Redesigning a nanobody against bacterial tRNA-specific adenosine deaminase

The target is a bacterial tRNA-specific adenosine deaminase; the sequence shown may be one domain of it: MTFSVFDKKMMNLAIHEALISVSKNEVPIGSVLTKNNKVLSKGHNLSIEQNDPTAHAEIITIRNACDKINNYRLTGSTLYTTLEPCLMCFGAIINSRVERLVVGALDEENGAPISNREFLNKLDLNHKVEIEVGLYRERCSGILKKFFQEKRSNKKLCPDRGMI

The starting binder is a nanobody, numbered sequentially along the chain shown: QVQLQESGGGLVQPGGSLRLSCAASGFTIDDAMMRWYRQAPGEEREFVAFIWWIFDFINYADSVKGRFTISRDNGKNTLYLQMNSLKPEDTAVYFCVAQLNLRNFSWGQGTQVTVSS

Modelled complex:
């Protein structure tokens, strides 16, 4: 276990963002971006509200951080997210030069950097991201499971992101 | 059989207070995502407040933050909305809504709140 007290506080903020998404009947994913032990931005899933399939928590959070510092690069930053990023969001994490990614729960079906790493093996990525998994894993996955109320055989944490 | 019955609406002057109640049957409100919505004449339904007890989470629309408080009484299986500092803009039919899963939304009949001089 390598998570600091600050990391735990930041994942709790990301969890709070995910719960805001629940209140809006959005897929409950939240993210927080930090630099120099300070919060630059936070965000939650807004795909339905904005009619924007790219409006994932990670994308919203990265855009807001970039706007705040007036720069498209987020060097030296850490992104906390409640669910493992998909391929799109991981691409944004690389492009923005995020240094460290802290993930709550894995997404076996759609998670890119760990659960489906083989899709990335032949790519010559121009940025390396330090990835850590499992901070408040049970709580992060529990919100998703209860929101979708999966009862049986299907083990997806977010089985149909566009079905609401 | 899920049923929701709102009460406590009425006519009140600006700056006044009302407490809405939503009596629930057929499920335990602590097991559901509970919401208040409102609808003014000619407008779409608007989110007001949300409570998800099992995660100790409450959220409000920006327009009512600091003035409205959502709460519950487990002994009576009843959801409440305390409305303070009421404005004419708060005039609407208020609905209690229960969401038991992703697709199962149950609506009450609504209670009228009118704020006018």
């Amino acid at each position: 276990m390598t998570f600091s007290v600050f990391d735990k506080k930041m994942m709790n903020l990301a969890i709070h963002e995910a719960l805001i998404s629940v209140s809006k009947n959005e897929v409950p994913i939240g993210s927080v971006l930090t630099k120099n032990n300070k919060v630059l931005s936070k965000g939650h899933n807004l795909s339905i509200e904005q009619n924007d399939p790219t409006a994932h928590a990670e994308i919203i959070t990265i855009r807001n951080a970039c706007d705040k510092i007036n720069n498209y690069r987020l060097t030296g930053s850490t992104l906390y997210t409640t669910l493992e990023p998909c391929l799109m969001c991981f691409g944004a994490i690389i492009n923005s030069r995020v240094e460290r990614l802290v993930v709550g729960a894995l997404d076996e079906e759609n998670g890119a950097p760990i659960s489906n790493r083989e899709f990335l093996n032949k790519l010559d990525l121009n940025h390396k991201v330090e990835i850590e998994v499992g901070l408040y894993r049970e709580r992060c996955s529990g919100i998703l499971k209860k929101f979708f109320q999966e009862k049986r055989s299907n083990k997806k944490l977010c089985p149909d992101r566009g079905m609401i | 059989q899920v049923q929701l019955q709102e009460s406590g609406g009425g006519l009140v002057q600006p700056g006044g207070s009302l407490r809405l109640s939503c009596a629930a049957s057929g499920f335990t409100i602590d097991d559901a995502m509970m919401r208040w919505y409102r609808q003014a004449p000619g407008e779409e339904r608007e989110f007001v407040a949300f409570i998800w007890w099992i995660f100790d989470f409450i959220n409000y629309a920006d327009s009512v933050k600091g003035r409205f408080t959502i709460s519950r009484d487990n002994g009576k299986n009843t959801l409440y909305l305390q409305m303070n500092s009421l404005k004419p803009e708060d005039t609407a039919v208020y609905f209690c809504v229960a969401q038991l899963n992703l697709r199962n939304f149950s609506w009450g009949q609504g209670t009228q709140v009118t704020v006018s001089s």

Every structure here, and every gain or loss in binding, comes from a computational model that scores predicted interfaces; nothing has been measured.

The first variant carries two mutations in the binder, Arg35 to Pro in CDR1 and Phe57 to Ile in CDR2. Predicted binding is far weaker, so the starting design stays as the current lead. In that lead, the side chain of Arg35 hydrogen-bonds to the backbone of target residues Val22 and Ser23, while Phe57 packs against target His16, Leu19 and Ile20. With both mutations the model finds no dependable pose, so no new contacts can be read. Proline has no side chain able to replace the hydrogen bond, which may be part of the problem.

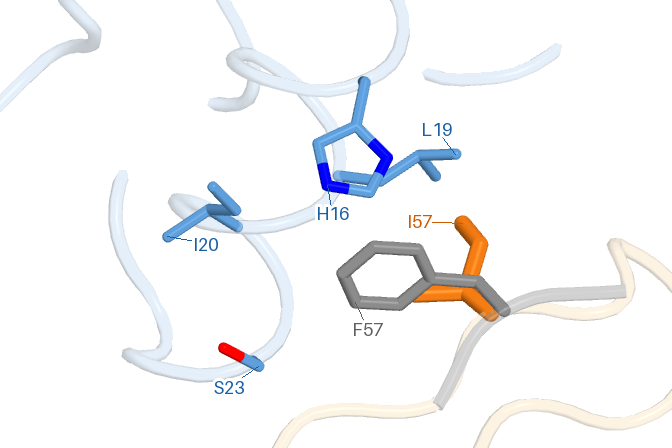
Phe57 to Ile, laid onto the earlier design's pose, near target His16, Leu19 and Ile20; the old side chain is gray, the new one orange and the target's residues blue. Dashes in these pictures mark polar contacts in a single prediction; the text goes by what most predictions agree on, which may be fewer bonds.

The next variant combines Phe55 to Ser in CDR2 with Asn101 to Lys in CDR3. It is computed to be much less favorable, and the lead is unchanged. Phe55 had packed on target Leu19, Gly142, Ile143 and Lys146, whereas Asn101 made only slight contact with target Phe147 and Gln149. Again the predicted pose is unreliable. Serine is probably too small and polar to cover the surface that the phenylalanine ring covered, though the lysine could also contribute.

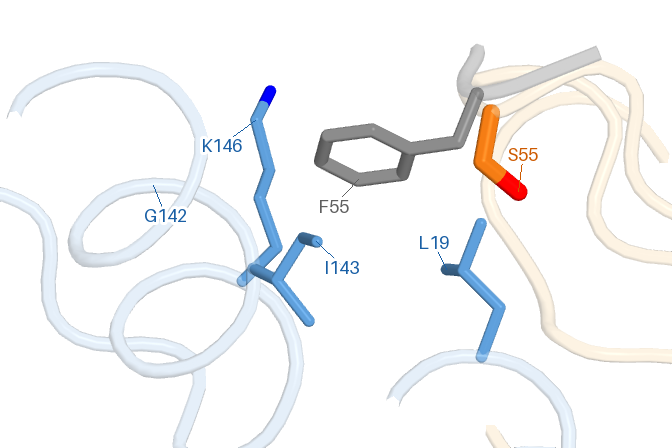
Phe55 to Ser, near target Leu19, Gly142, Ile143 and Lys146.

Arg35 is mutated again, this time to Glu, together with Leu102 to Arg in CDR3. The modelled interaction gets much weaker, and the current lead is kept. Leu102 had packed on target Phe147 and Phe148, and Arg35 had held the backbone of Val22 and Ser23. Neither new side chain has a trustworthy placement. The likely trouble is charge: it is reversed at position 35 and newly placed beside two phenylalanines at position 102.

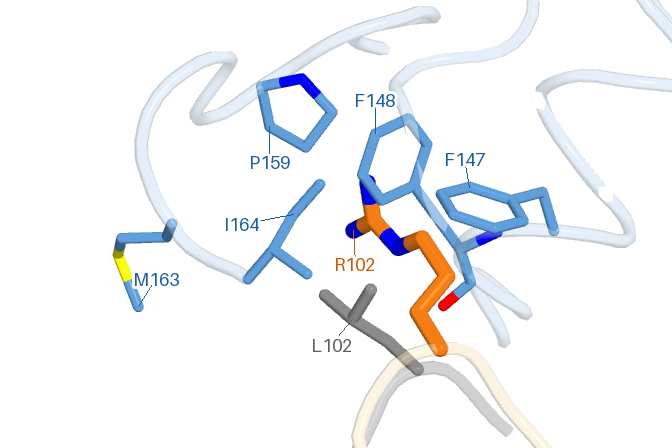
Leu102 to Arg, laid onto the earlier design's pose, near target Phe147 and Phe148.

Three mutations come together in the next variant: Phe50 to Glu and Phe57 to Trp in CDR2, and Leu100 to Val in CDR3. Predicted binding is far weaker, and none of them is carried forward. Phe50 had packed on target Val22 and Ser23, and Phe57 on His16, Leu19 and Ile20; Leu100 had no lasting contact with the target. The model cannot place the variant reliably. A charged glutamate is a poor match for the greasy side chain of Val22, which may explain some of the loss.

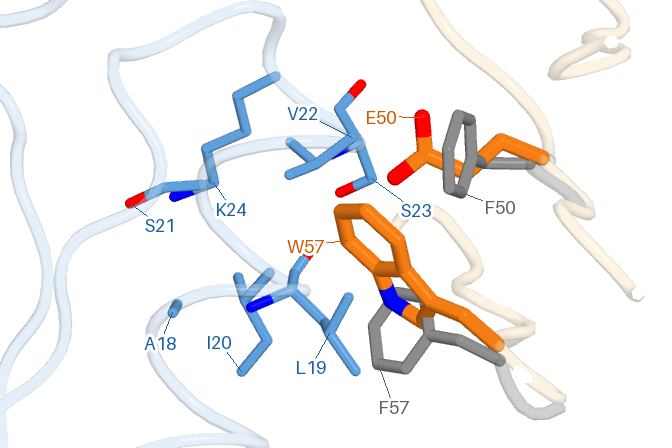
Phe50 to Glu and Phe57 to Trp, laid onto the earlier design's pose, near target Leu19, Ile20, Val22 and Ser23.

Asn59 to Ser in CDR2 is paired with Asn101 to Ile in CDR3. This variant is computed to be unfavorable, by a clear but not drastic margin, and the lead stands. Here the pose can be read. Asn59 had hydrogen-bonded to target Ser23, while Ser59 only grazes it. Ile101 gains packing on target Glu150, yet this does not rescue the variant. Serine's shorter side chain may simply not reach far enough to keep the hydrogen bond.

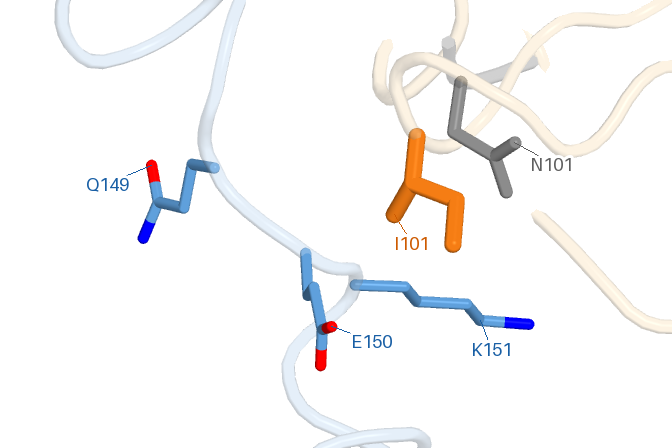
Asn101 to Ile, near target Gln149, Glu150 and Lys151.

Asn101 now becomes Gly, alongside Arg103 to Leu, both in CDR3. Predicted binding is stronger, and this variant becomes the current lead, carrying both mutations forward. Neither new residue gains much itself: Gly101 lightly touches target Gln149 and Glu150, and position 103 has no lasting contact before or after. The gains lie nearby. Binder Leu100 now packs on target Lys151 and shares a backbone-to-backbone hydrogen bond with it, and binder Asp31 also packs on Lys151. Glycine's flexibility may let the loop settle closer, but the two mutations are not separated.

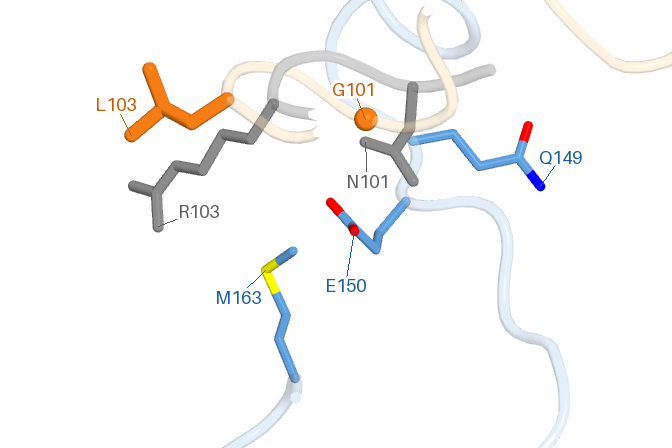
Asn101 to Gly and Arg103 to Leu, near target Gln149, Glu150 and Met163.

The following variant adds Gly26 to Asp in CDR1 and Leu102 to Tyr in CDR3. The modelled interaction gets stronger again, and both mutations join the current lead. Tyr102 packs on the same target pair as the leucine did, Phe147 and Phe148. At position 26, a slight touch on target Ser153 gives way to an equally slight one on Leu157. An aromatic ring may suit the two target phenylalanines better than leucine does, although the contact list alone does not show a difference.

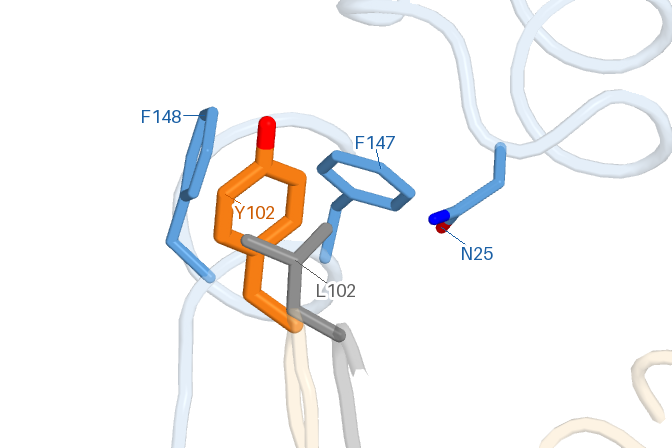
Leu102 to Tyr, near target Asn25, Phe147 and Phe148.

Three CDR3 mutations follow: Leu103 to His, Asn104 to Arg and Phe105 to Leu. Together they are computed to be strongly unfavorable, so the lead does not change. His103 gains a hydrogen bond from its backbone to target Glu150, and Arg104 touches Glu150 only lightly, as Asn104 did. Against that, Leu105 loses the packing that Phe105 had on target Asn25, and Leu100 loses its backbone hydrogen bond with Lys151. Leucine's smaller, ringless side chain may be why the contact with Asn25 goes.

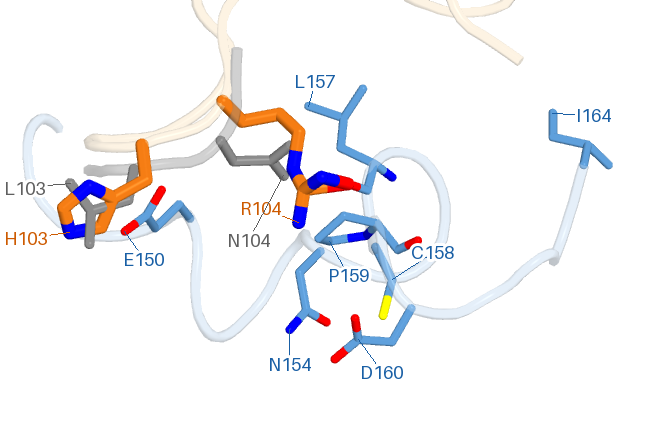
Leu103 to His and Asn104 to Arg, near target Glu150, Asn154 and Leu157.

Phe50 to Tyr in CDR2 is tried with Ser106 to Pro in CDR3. Predicted binding is much weaker, and the lead is retained. Phe50 had packed on target Val22 and Ser23; Ser106 had no lasting contact. The model offers no reliable pose for the pair. Tyrosine adds a polar hydroxyl to a side chain that rests partly on a greasy valine, a possible cost, but the proline may matter as much.

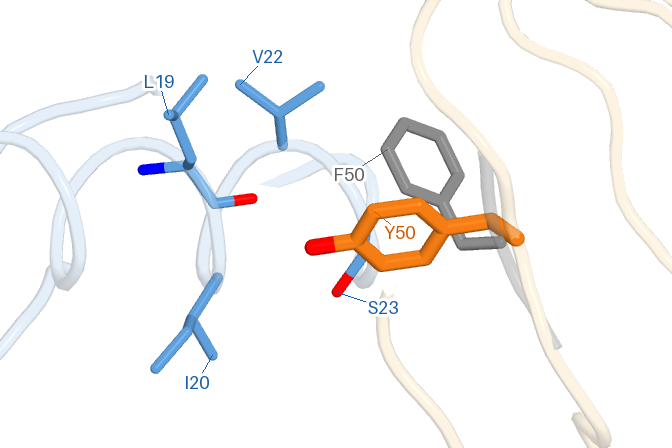
Phe50 to Tyr, laid onto the earlier design's pose, near target Val22 and Ser23.

Phe105 to Leu returns, now with Ser106 to Glu. The variant is computed to be less favorable than the current lead, which stays in place. The packing of Phe105 on target Asn25 thins to a slight touch from Leu105, while position 106 has no lasting contact either way. The contacts therefore point toward the loss of the phenylalanine's bulk, without ruling out an effect of the new negative charge.

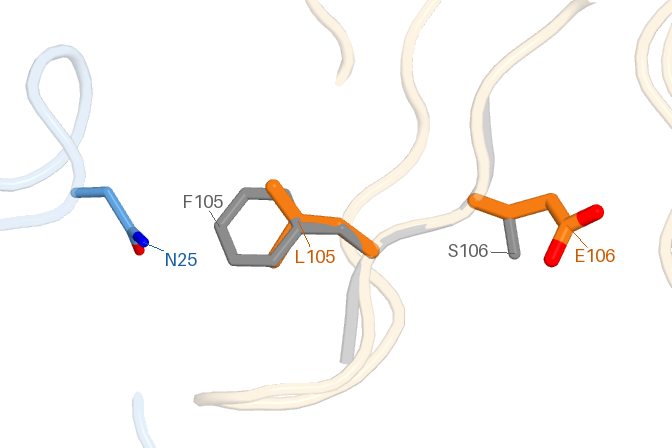
Phe105 to Leu and Ser106 to Glu, with the old binder laid onto the new pose, near target Asn25.

Three CDR2 mutations come next: Phe50 to Leu, Trp53 to Ser and Ile54 to Glu. Predicted binding is stronger, and all three enter the new current lead. Leu50 still packs on target Val22 and Ser23, and position 53 touches nothing steadily before or after. Glu54 keeps the packing that Ile54 had on target Lys146 and adds a salt bridge to it. Elsewhere, binder Phe47 now packs on Ser23, and the backbone of Tyr102 hydrogen-bonds to Asn25. The pairing of opposite charges at position 54 is a plausible source of the gain, though the variant does not isolate it.

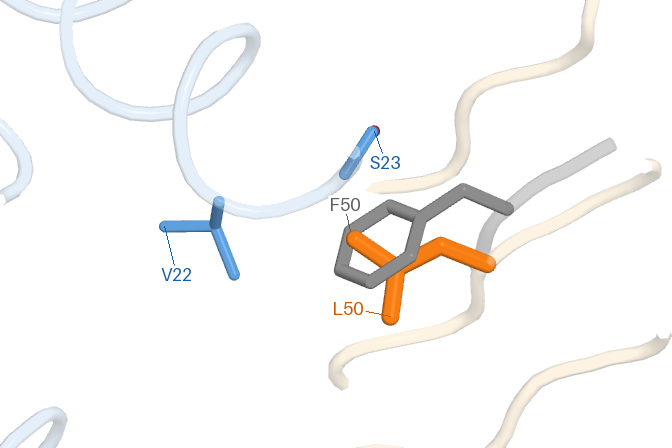
Phe50 to Leu, near target Val22 and Ser23.

Leu50 to Val is combined with Tyr102 to His. The modelled interaction gets weaker, and the lead holds. Val50 keeps its contact with target Ser23 but no longer packs on Val22, although binder Met33 now does. His102 retains every listed contact of Tyr102: the backbone hydrogen bond to Asn25 and the packing on Phe147 and Phe148. Valine's smaller side chain may leave Val22 less well covered.

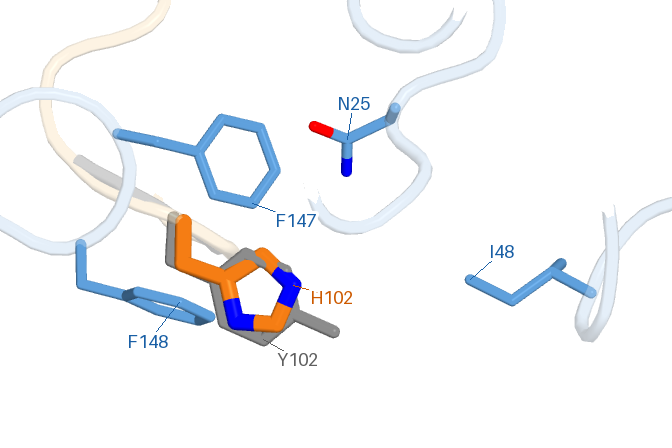
Tyr102 to His, near target Asn25, Phe147 and Phe148.

Asp31 to Asn in CDR1 is joined by Tyr102 to Glu in CDR3. Predicted binding is far weaker, and neither mutation is kept. The whole pose shifts. Asn31 loses the light touch that Asp31 had on target Lys151, and Leu100 loses its backbone hydrogen bond with that same lysine. Glu102 still packs on Phe147 and Phe148, but its backbone now bonds to Phe147 instead of Asn25. A charged side chain against two phenylalanines is probably costly.

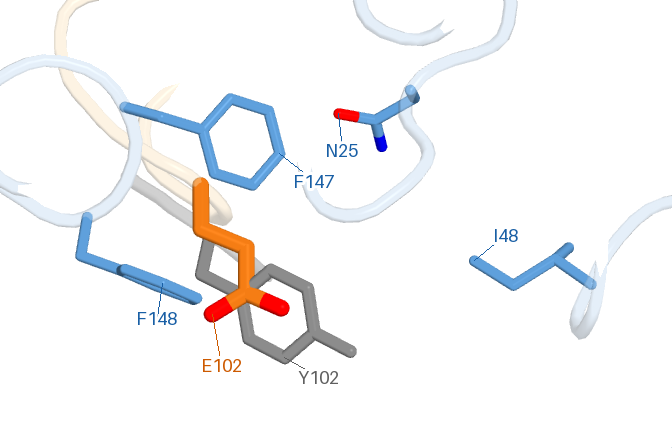
Tyr102 to Glu, near target Asn25, Phe147 and Phe148.

Gly101 to Ser is tested with Phe105 to Leu, both in CDR3. This variant is computed to be unfavorable, and the current lead remains. Ser101 gains packing on target Gln149, Met33 gains packing on Val22, and Tyr102 packs on Asn25 while its backbone hydrogen bond moves from Asn25 to Phe147. On the other side of the ledger, Leu105 no longer contacts Asn25, and Leu100 loses both its packing on Lys151 and its backbone bond to it. A serine is less flexible than glycine, which may disturb the loop.

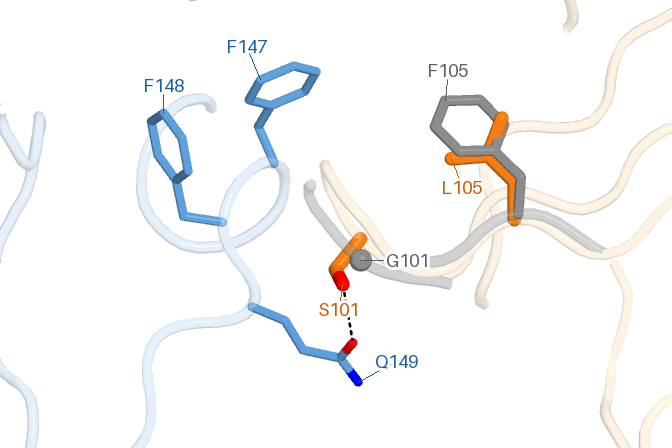
Gly101 to Ser and Phe105 to Leu, with the old binder laid onto the new pose, near target Phe147, Phe148 and Gln149.

The next variant changes three contact residues at once: Arg35 to Gln, Trp52 to Met and Tyr102 to Ile. The modelled interaction gets much weaker, so the lead is unaltered. Trp52, in CDR2, had packed on target Leu19, Val22, Ile143, Lys146 and Phe147, the broadest set of contacts in the binder. No dependable pose survives. Two aromatic rings and one positive charge vanish together, so the loss cannot be assigned to any one of them.

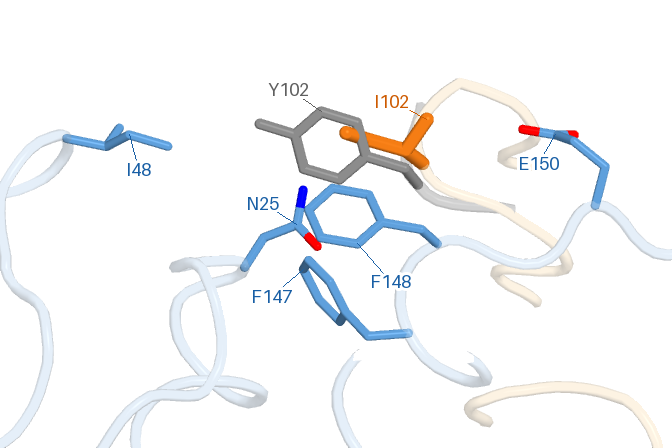
Tyr102 to Ile, laid onto the earlier design's pose, near target Asn25, Phe147 and Phe148.

Phe57 to Lys in CDR2 comes with Leu100 to Ile and Asn104 to Thr in CDR3. Predicted binding is far weaker, and nothing is carried forward. Phe57 had packed on target His16, Leu19 and Ile20, Leu100 had both packed on and bonded to Lys151, and Asn104 had touched Glu150 and Lys151 lightly. The model gives no trustworthy placement. A charged lysine is an unlikely partner for greasy Leu19 and Ile20.

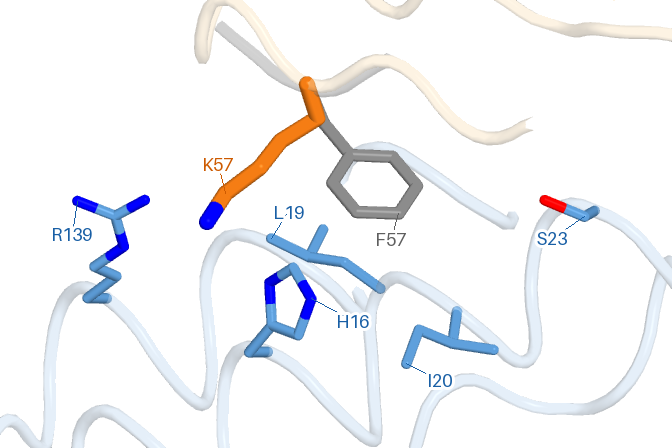
Phe57 to Lys, laid onto the earlier design's pose, near target His16, Leu19 and Ile20.

Two CDR1 mutations are paired: Asp26 to Thr and Met33 to Trp. The result is computed to be highly unfavorable, and the current lead stays as it was. Met33 had packed on target Phe147, while Asp26 only brushed Ser153 and Asn154. The predicted pose is again unreliable. Tryptophan is much bulkier than methionine and may not fit the space available.

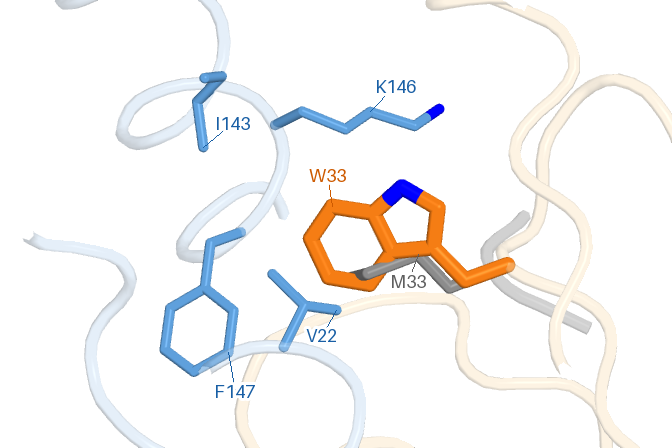
Met33 to Trp, near target Val22, Ile143, Lys146 and Phe147.

The best design overall is thus the variant that introduced Leu50, Ser53 and Glu54, on top of Asp26, Gly101, Tyr102 and Leu103 from earlier leads. Its predicted binding is far stronger than that of the starting nanobody: QVQLQESGGGLVQPGGSLRLSCAASDFTIDDAMMRWYRQAPGEEREFVALIWSEFDFINYADSVKGRFTISRDNGKNTLYLQMNSLKPEDTAVYFCVAQLGYLNFSWGQGTQVTVSS

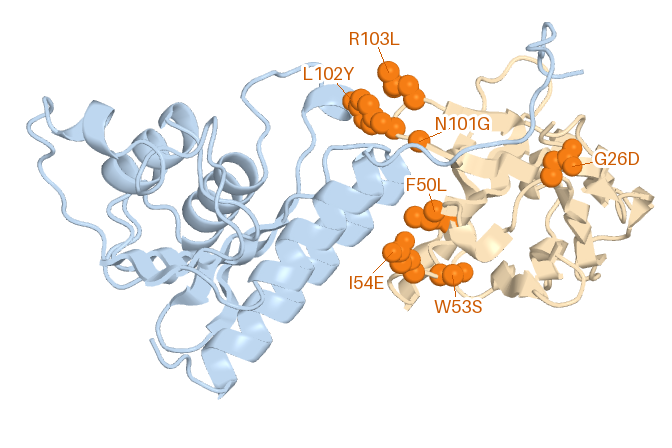
The whole final complex, with the target in pale blue, the binder in pale orange and the side chains that differ from the start as orange spheres.

Taken together, the predictions favor a binder that covers the target's greasy helical surface with large, uncharged side chains. Phe55, Phe57 and Trp52 do this in CDR2, and every replacement tried there belongs to a variant with much weaker predicted binding. Position 50 favors a greasy side chain of sufficient size: leucine appears in the best design, valine in a weaker variant, and glutamate and tyrosine in much weaker ones. Tyrosine is the favored choice at 102, against Phe147 and Phe148; charged replacements there accompany large losses. Phe105 is best left alone, since leucine appears there in three variants, all weaker.

Polar groups matter at particular points. Arg35 should stay to hold the backbone of Val22 and Ser23, Asn59 to bond with Ser23, and Glu54 to pair with Lys146. Glycine at 101 goes with the better CDR3 contacts to Lys151, while lysine, isoleucine and serine there all appear in weaker variants. Met33 seems a poor place for added bulk. Because every variant changes at least two residues, these are well-supported guesses about single positions, not isolated effects.